Editing a minibinder against a Streptomyces MmyB-like regulator

The binder covered a surface built mostly from strands and their connecting loops, with nonpolar side chains in one area and charged and polar ones alongside. That surface belonged to the ligand binding domain-containing protein of an MmyB-like transcription regulator from Streptomyces, possibly represented here by a single domain.

Target sequence: MDTTAALVHGRSMATLAANAMAVALSPFFAPGVHTLRAAFLEPEMREFYRDWDGMTAKAVAYLRSVAGAAVDDPRMVELVGELSLRSDRFRTLWARQDVRRKTSGTSRLLHPQVGTMDLRYEKLALPGAPGQMLITYHAEPGSTSYERLRLLAHLAARPGSGQEDGARQGAS

Starting binder, 77 residues: SEEERRRQREAQREALEEWIEENREEALADGSEHAEQIRELFEQLQALGGNYSPQTVKGIMRAALDVLAILREQEKQ

Here is the predicted structure of the unmutated complex.
Amino acid sequence: MDTTAALVHGRSMATLAANAMAVALSPFFAPGVHTLRAAFLEPEMREFYRDWDGMTAKAVAYLRSVAGAAVDDPRMVELVGELSLRSDRFRTLWARQDVRRKTSGTSRLLHPQVGTMDLRYEKLALPGAPGQMLITYHAEPGSTSYERLRLLAHLAARPGSGQEDGARQGAS
Amino acid sequence: SEEERRRQREAQREALEEWIEENREEALADGSEHAEQIRELFEQLQALGGNYSPQTVKGIMRAALDVLAILREQEKQ
Repeated sequence: MDTTAALVHGRSMATLAANAMAVALSPFFAPGVHTLRAAFLEPEMREFYRDWDGMTAKAVAYLRSVAGAAVDDPRMVELVGELSLRSDRFRTLWARQDVRRKTSGTSRLLHPQVGTMDLRYEKLALPGAPGQMLITYHAEPGSTSYERLRLLAHLAARPGSGQEDGARQGAS
Repeated sequence: SEEERRRQREAQREALEEWIEENREEALADGSEHAEQIRELFEQLQALGGNYSPQTVKGIMRAALDVLAILREQEKQ
């Protein structure tokens, strides 16, 4: 099984498509879920990101960079409005008006089944679909994070081993 | 030696570039209506070759193509 997680974000940064490895990383990476909304509003996501403060700051700055191109998108307006009403953290970050278009980095994660992972990510523009972004999460062979990705891929491929409520991962 | 390590890294990079090109040609050989999207995606993947091992770049490429296939299948419905 491939150890690289991949998903596509739409113009409003909702997940449009995801491979099995991405869903195994988090049920909030699944199609139809808005990962950024979940990062601010779901308690599980606060535990999932080991550097939640840094991740949310970078994510809001990135959201602002893409929001300029989608200023008339009602889904983007609704997202910003909802997060502004429901999250003091989001409101504070959004008011700073930071803009960041970083397309690569490291996600520091705590997975409930396999433990801590430092995964590199790359954001790849999808030609012909403005605003759509393909995102991959991966680790170099020989690293501890790579071995944990291999373990996760193994667990996700087994019938029944990871079907204990798909939205809830077992405790690590 | 450092010169031997440099030669090995260069050879690995060249092999990766050949592998990427072969996969691009195969993806385009079906007369894909998404040919421009595939071409530009492969250019972005090729640019990653200096940042990652060949195994990692190949994994990224396979995962990217797989998820794009999922997206295209959803758009048919």

Nothing here was measured: the structures were computed, and each change in binding was a prediction of how good the variant's interface would be.

At the start, the binder's second helix lay along target residues Glu122 to Pro127. The following loop reached the target's His138 and Glu140, and the third helix ran across a nonpolar patch that included Ala6, Val8 and Leu134. Each variant was compared with the parent sequence, meaning the best design up to that point.

Variant 1. E40Q ranked about the same as the parent sequence. The binder's Glu40, in the second helix, rested against the target's Pro127, and glutamine did likewise, although the nearby binder residue Gln37 lost its packing on that proline. The charge at position 40 seemed to matter little, and the edit was not kept.

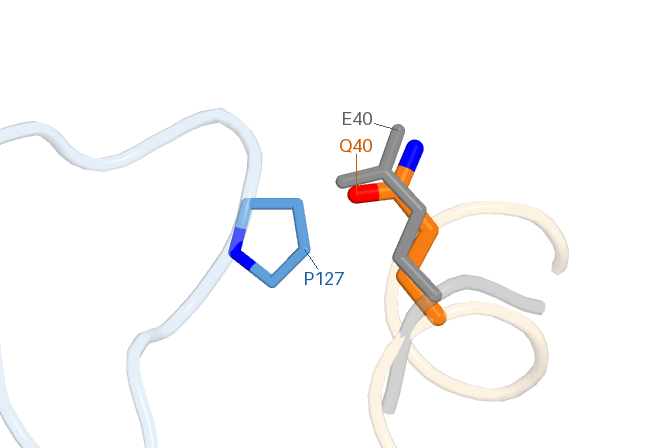
E40Q is shown beside target Pro127, with the old side chain in gray, the new one in orange and the target in blue. Each close-up shows one of several predicted models, with close polar atoms joined by dashes; only those that persist from model to model count as bonds in the text.

Variant 2. L45M left the ranking essentially unchanged. Leu45, also in the binder's second helix, only grazed the target's Leu124. Methionine is longer and more flexible, but it made no closer contact, and leucine stayed.

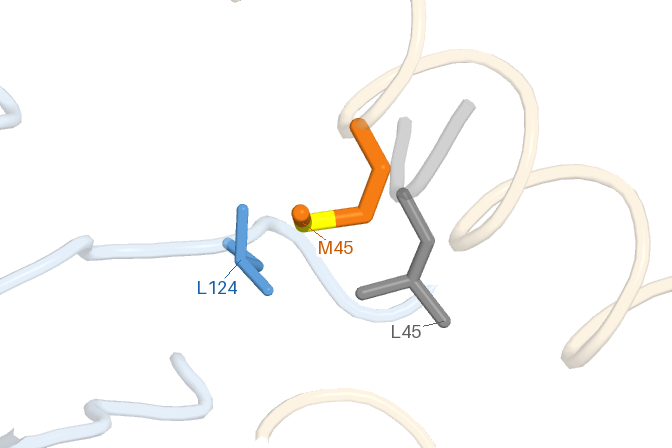
L45M is shown with target Leu124.

Variant 3. For I60V, the predicted effect was neutral. Ile60, in the binder's third helix, lay against the target's Thr136 and His138, and valine reached both despite being a carbon smaller. Farther along, binder Val67 picked up a contact with target Asn19, but the parent sequence was retained.

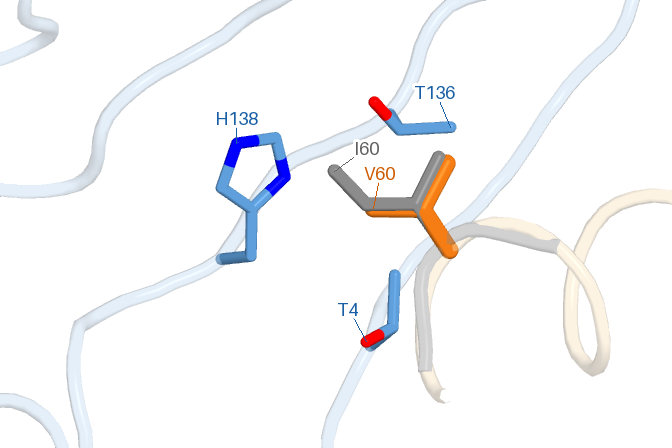
I60V is shown with target Thr4, Thr136 and His138.

Variant 4. Q74I ranked level with the parent sequence. Near the end of the binder's third helix, Gln74 brushed the target's Leu16 and Ala17, whereas isoleucine settled against Ala17. A nonpolar side chain was a reasonable match for alanine, yet this small contact at the rim brought no predicted gain and was not carried forward.

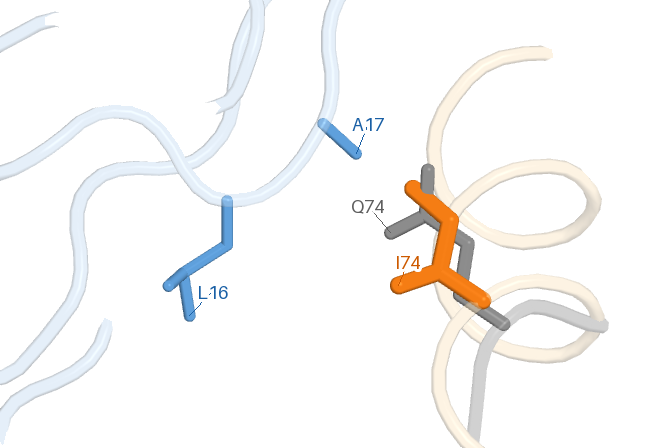
Q74I is shown with target Leu16 and Ala17.

Variant 5. L41A ranked worse. From the binder's second helix, Leu41 had pressed against the target's Leu124, while alanine made no lasting contact with the target. A new contact between binder Val67 and target Asn19 did not make up the difference. The likely reason was that a lone methyl group could not reach across and bury the target's leucine, so Leu41 remained.

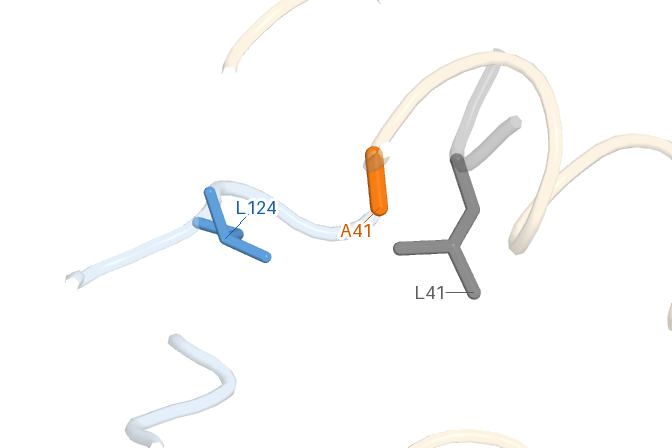
L41A is shown with target Leu124.

Variant 6. I60N made no appreciable difference to the ranking. Asparagine kept isoleucine's contacts with the target's Thr136 and His138 and added a hydrogen bond to Thr136. Meanwhile, binder Tyr52 traded its hydrogen bond with target His138 for one with Arg120. The polar surroundings apparently accommodated an amide as readily as a hydrocarbon, and the edit was set aside.

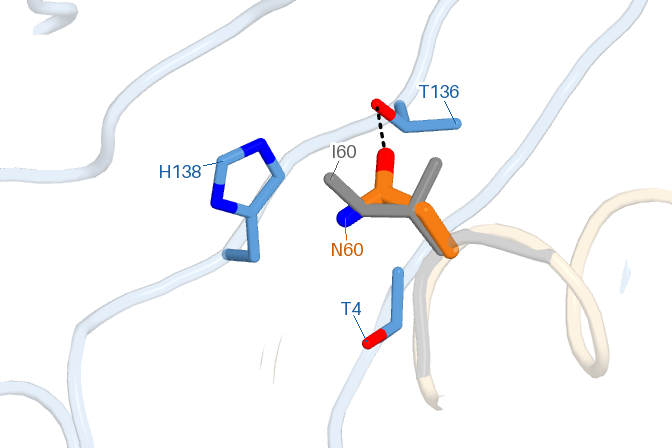
I60N is shown with target Thr4, Thr136 and His138.

Variant 7. The predicted effect of I38L was positive. Position 38 lay in the binder's second helix, and neither isoleucine nor leucine there touched the target consistently. Elsewhere, binder Ile60 lost its contact with target Thr136, so the contacts did not explain the gain. Leucine generally suits a helix better than the beta-branched isoleucine and may have steadied the fold. This variant became the parent sequence.

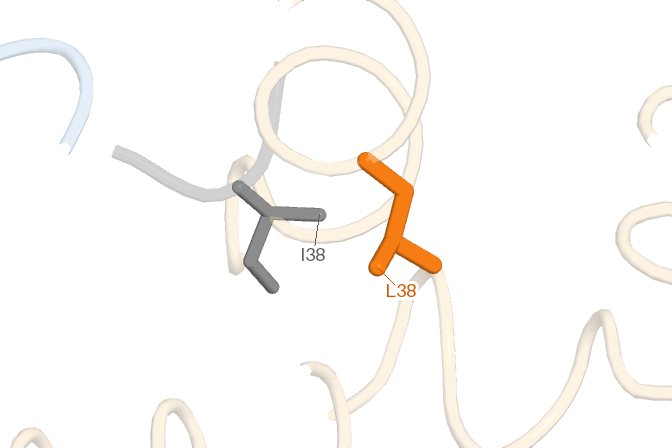
I38L is shown with the old binder laid onto the new pose and no target residue near enough to draw.

Variant 8. R62K ranked worse than the new parent sequence. Arg62, in the binder's third helix, lay against the target's Asp2, and lysine kept that contact while forming a salt bridge. Elsewhere, binder Gln74 lost the hydrogen bond it had been making to the backbone of target Leu16. That loss may have contributed, though the cause was uncertain. A new charge pair had not been enough to improve the prediction, and arginine stayed.

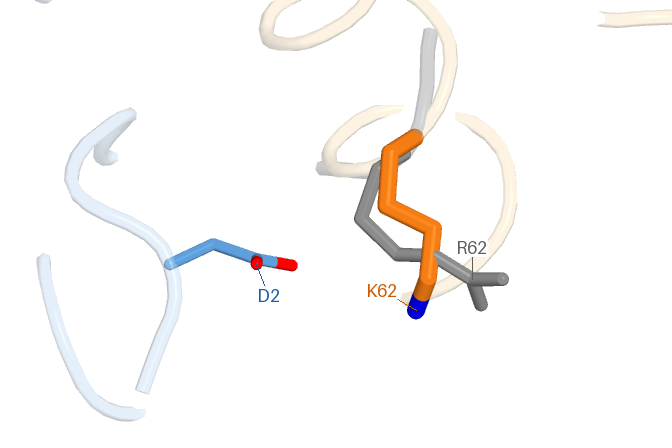
R62K is shown with target Asp2.

Variant 9. A35L ranked better. Neither alanine nor leucine at this position in the binder's second helix made sustained contact with the target. Binder Leu48 regained its packing against target Glu122, while binder Tyr52 lost its packing on Arg120 and its hydrogen bond to His138. These mixed changes offered no clear explanation, although the larger side chain may have adjusted how the binder's helices sat together. The edit was kept, and the parent sequence now carried A35L/I38L.

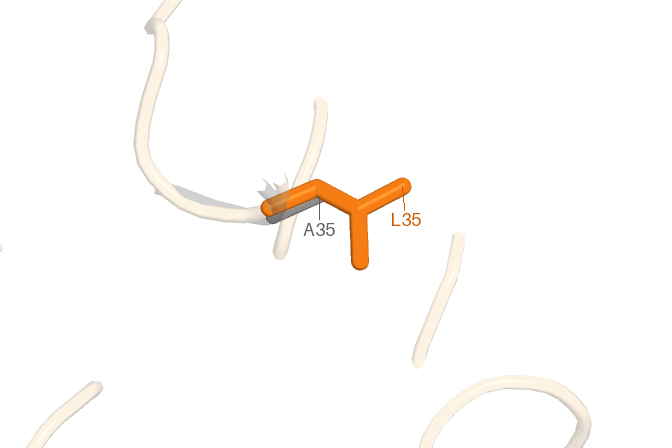
A35L is shown with no target residue near enough to draw.

Variant 10. With Q55D, the ranking held roughly steady. At the beginning of the binder's third helix, Gln55 leaned on the target's Pro141 and hydrogen-bonded to Tyr146. The shorter aspartate only skimmed Pro141 and lost that bond, and the backbone of binder Ser53 also lost its hydrogen bond to target Glu140. These interactions at the edge appeared dispensable, but there was no gain to carry forward.

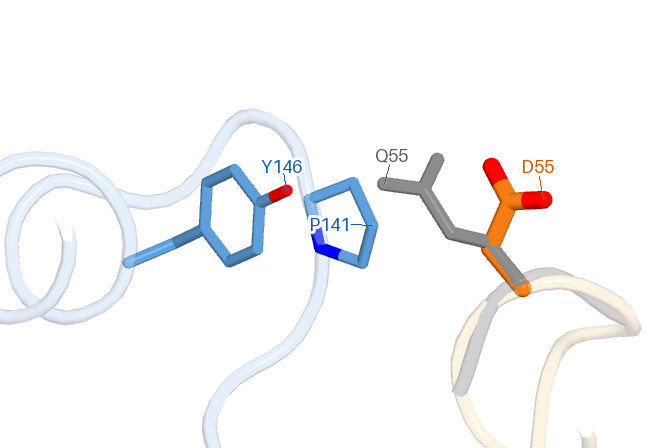
Q55D is shown with target Pro141 and Tyr146.

Variant 11. I60L had a negligible predicted effect. In this parent sequence, binder Ile60 rested on the target's His138, and leucine reached Thr136 as well. Restoring that contact brought no evident benefit, so isoleucine remained.

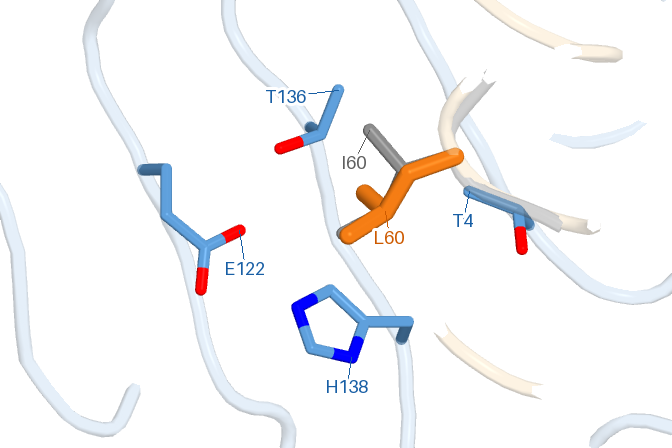
I60L is shown with target Thr4, Glu122, Thr136 and His138.

Variant 12. E40V ranked neither better nor worse. Valine at binder position 40 lay against the target's Pro127, just as glutamate had. Acidic, amide and nonpolar side chains had now all performed alike here, suggesting that modest contact with the proline ring asked for no particular chemistry. Glutamate was retained.

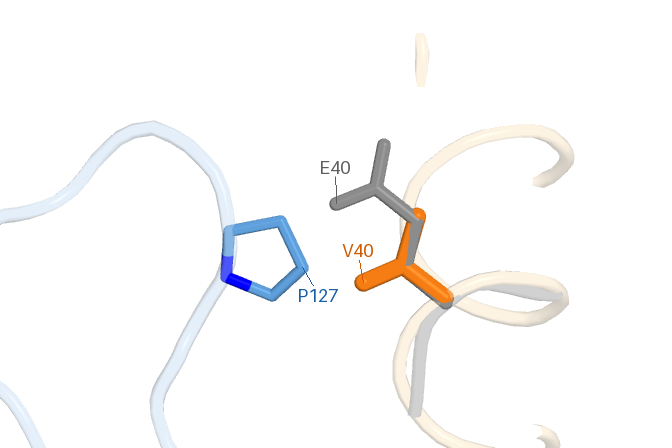
E40V is shown with target Pro127.

Variant 13. Q55M came out about even with the parent sequence. Methionine preserved the binder's contact with target Pro141 but gave up glutamine's hydrogen bond to Tyr146. As with aspartate, losing that bond had little predicted cost, perhaps because water can satisfy polar groups at the edge of an interface. The edit was not adopted.

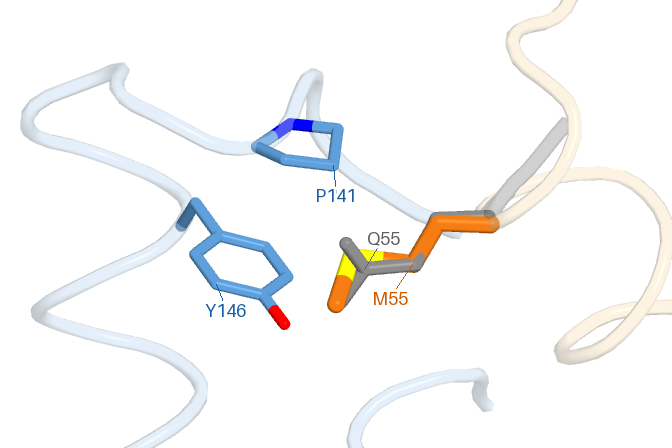
Q55M is shown with target Pro141 and Tyr146.

Variant 14. The predicted effect of L71V was close to nil. Late in the binder's third helix, Leu71 touched the target's Val8 and Ala17, and the shorter valine held only Val8. A smaller nonpolar side chain seemed sufficient on this part of the patch, though with nothing gained, leucine stayed.

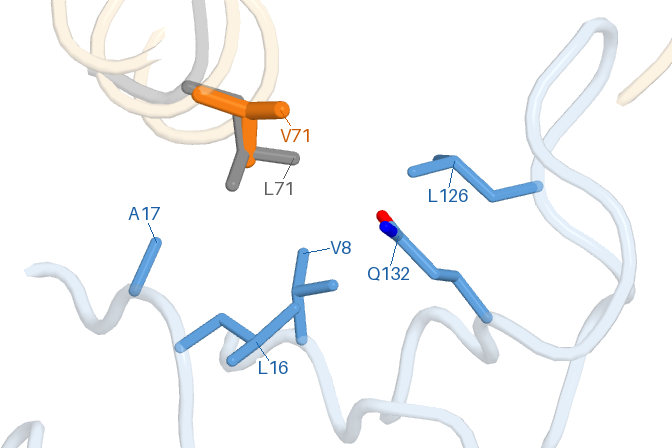
L71V is shown with target Val8, Leu16, Ala17, Leu126 and Gln132.

Variant 15. I60V, now made on the A35L/I38L parent sequence, again ranked about the same. Binder Ile60 had packed against the target's His138, whereas valine made only glancing contact with Thr4, Thr136 and His138. Close packing at this position therefore seemed unnecessary, and the parent sequence stood.

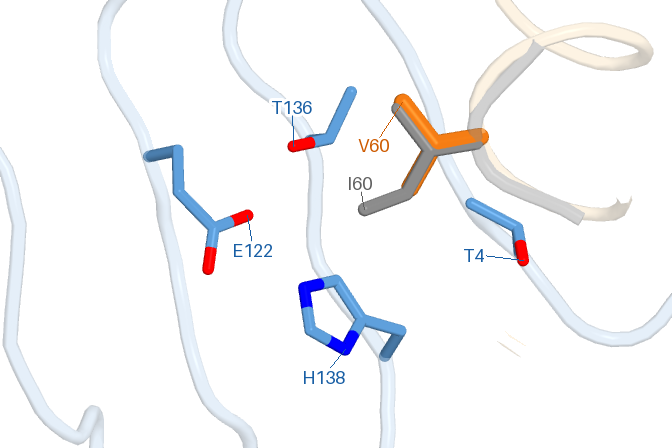
I60V is shown with target Thr4, Glu122, Thr136 and His138.

Variant 16. For M61I, the predicted effect was negative. Neither side chain at this position in the binder's third helix had a persistent target contact, so the interface contacts did not account for the result. The stiffer, beta-branched isoleucine may have fitted the binder's own fold less well. Methionine was kept.

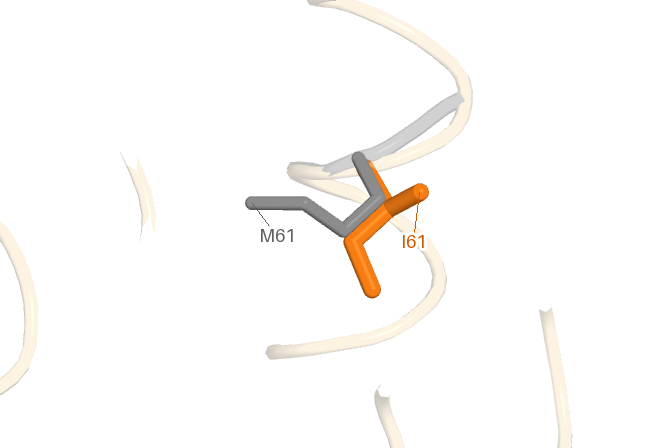
M61I is shown with no target residue near enough to draw.

The best design overall was variant 9, carrying A35L/I38L. It ranked far better than the starting binder, and its interface was predicted with confidence.

Final binder: SEEERRRQREAQREALEEWIEENREEALADGSEHLEQLRELFEQLQALGGNYSPQTVKGIMRAALDVLAILREQEKQ

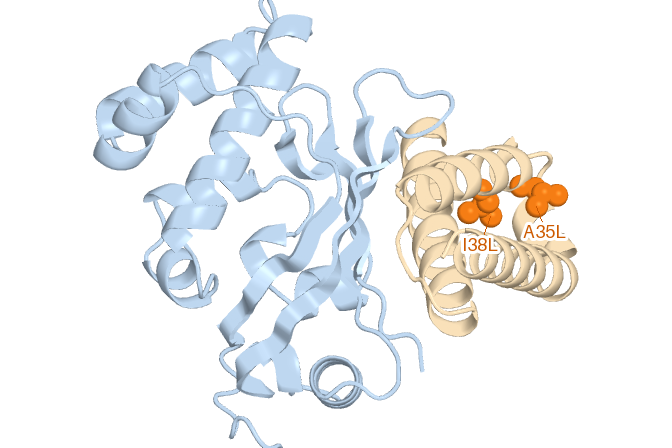
The whole final complex is shown with the target in pale blue, the binder in pale orange and the side chains of A35L/I38L as orange spheres.

For this target, the predictions favored a substantial nonpolar side chain at binder position 41, where leucine finally touched the target's Leu124, Pro127 and Leu134. On either side, binder Gln37 and Gln44 hydrogen-bonded to the target backbone at Pro127 and Ala125. Binder Val67, Leu68, Ile70 and Leu71 covered the nonpolar surface formed by the target's Ala6, Val8, Ala17 and Leu126. On the polar side, binder Tyr52 hydrogen-bonded to target Glu122, and binder Ser53 and Thr56 to Glu140. Of these binder positions, only 41 and 71 were edited, so the preferences of the others rested on the modelled structure alone.

Binder positions 40, 55 and 60 tolerated both polar and nonpolar side chains, and extra contacts at 60 or 74 earned no predicted advantage. The edits to avoid were alanine at 41, isoleucine at 61 and lysine in place of Arg62. What the predictions rewarded was leucine at 35 and 38, neither in steady contact with the target, which suggested that the support behind the binding face deserved as much attention as the face itself.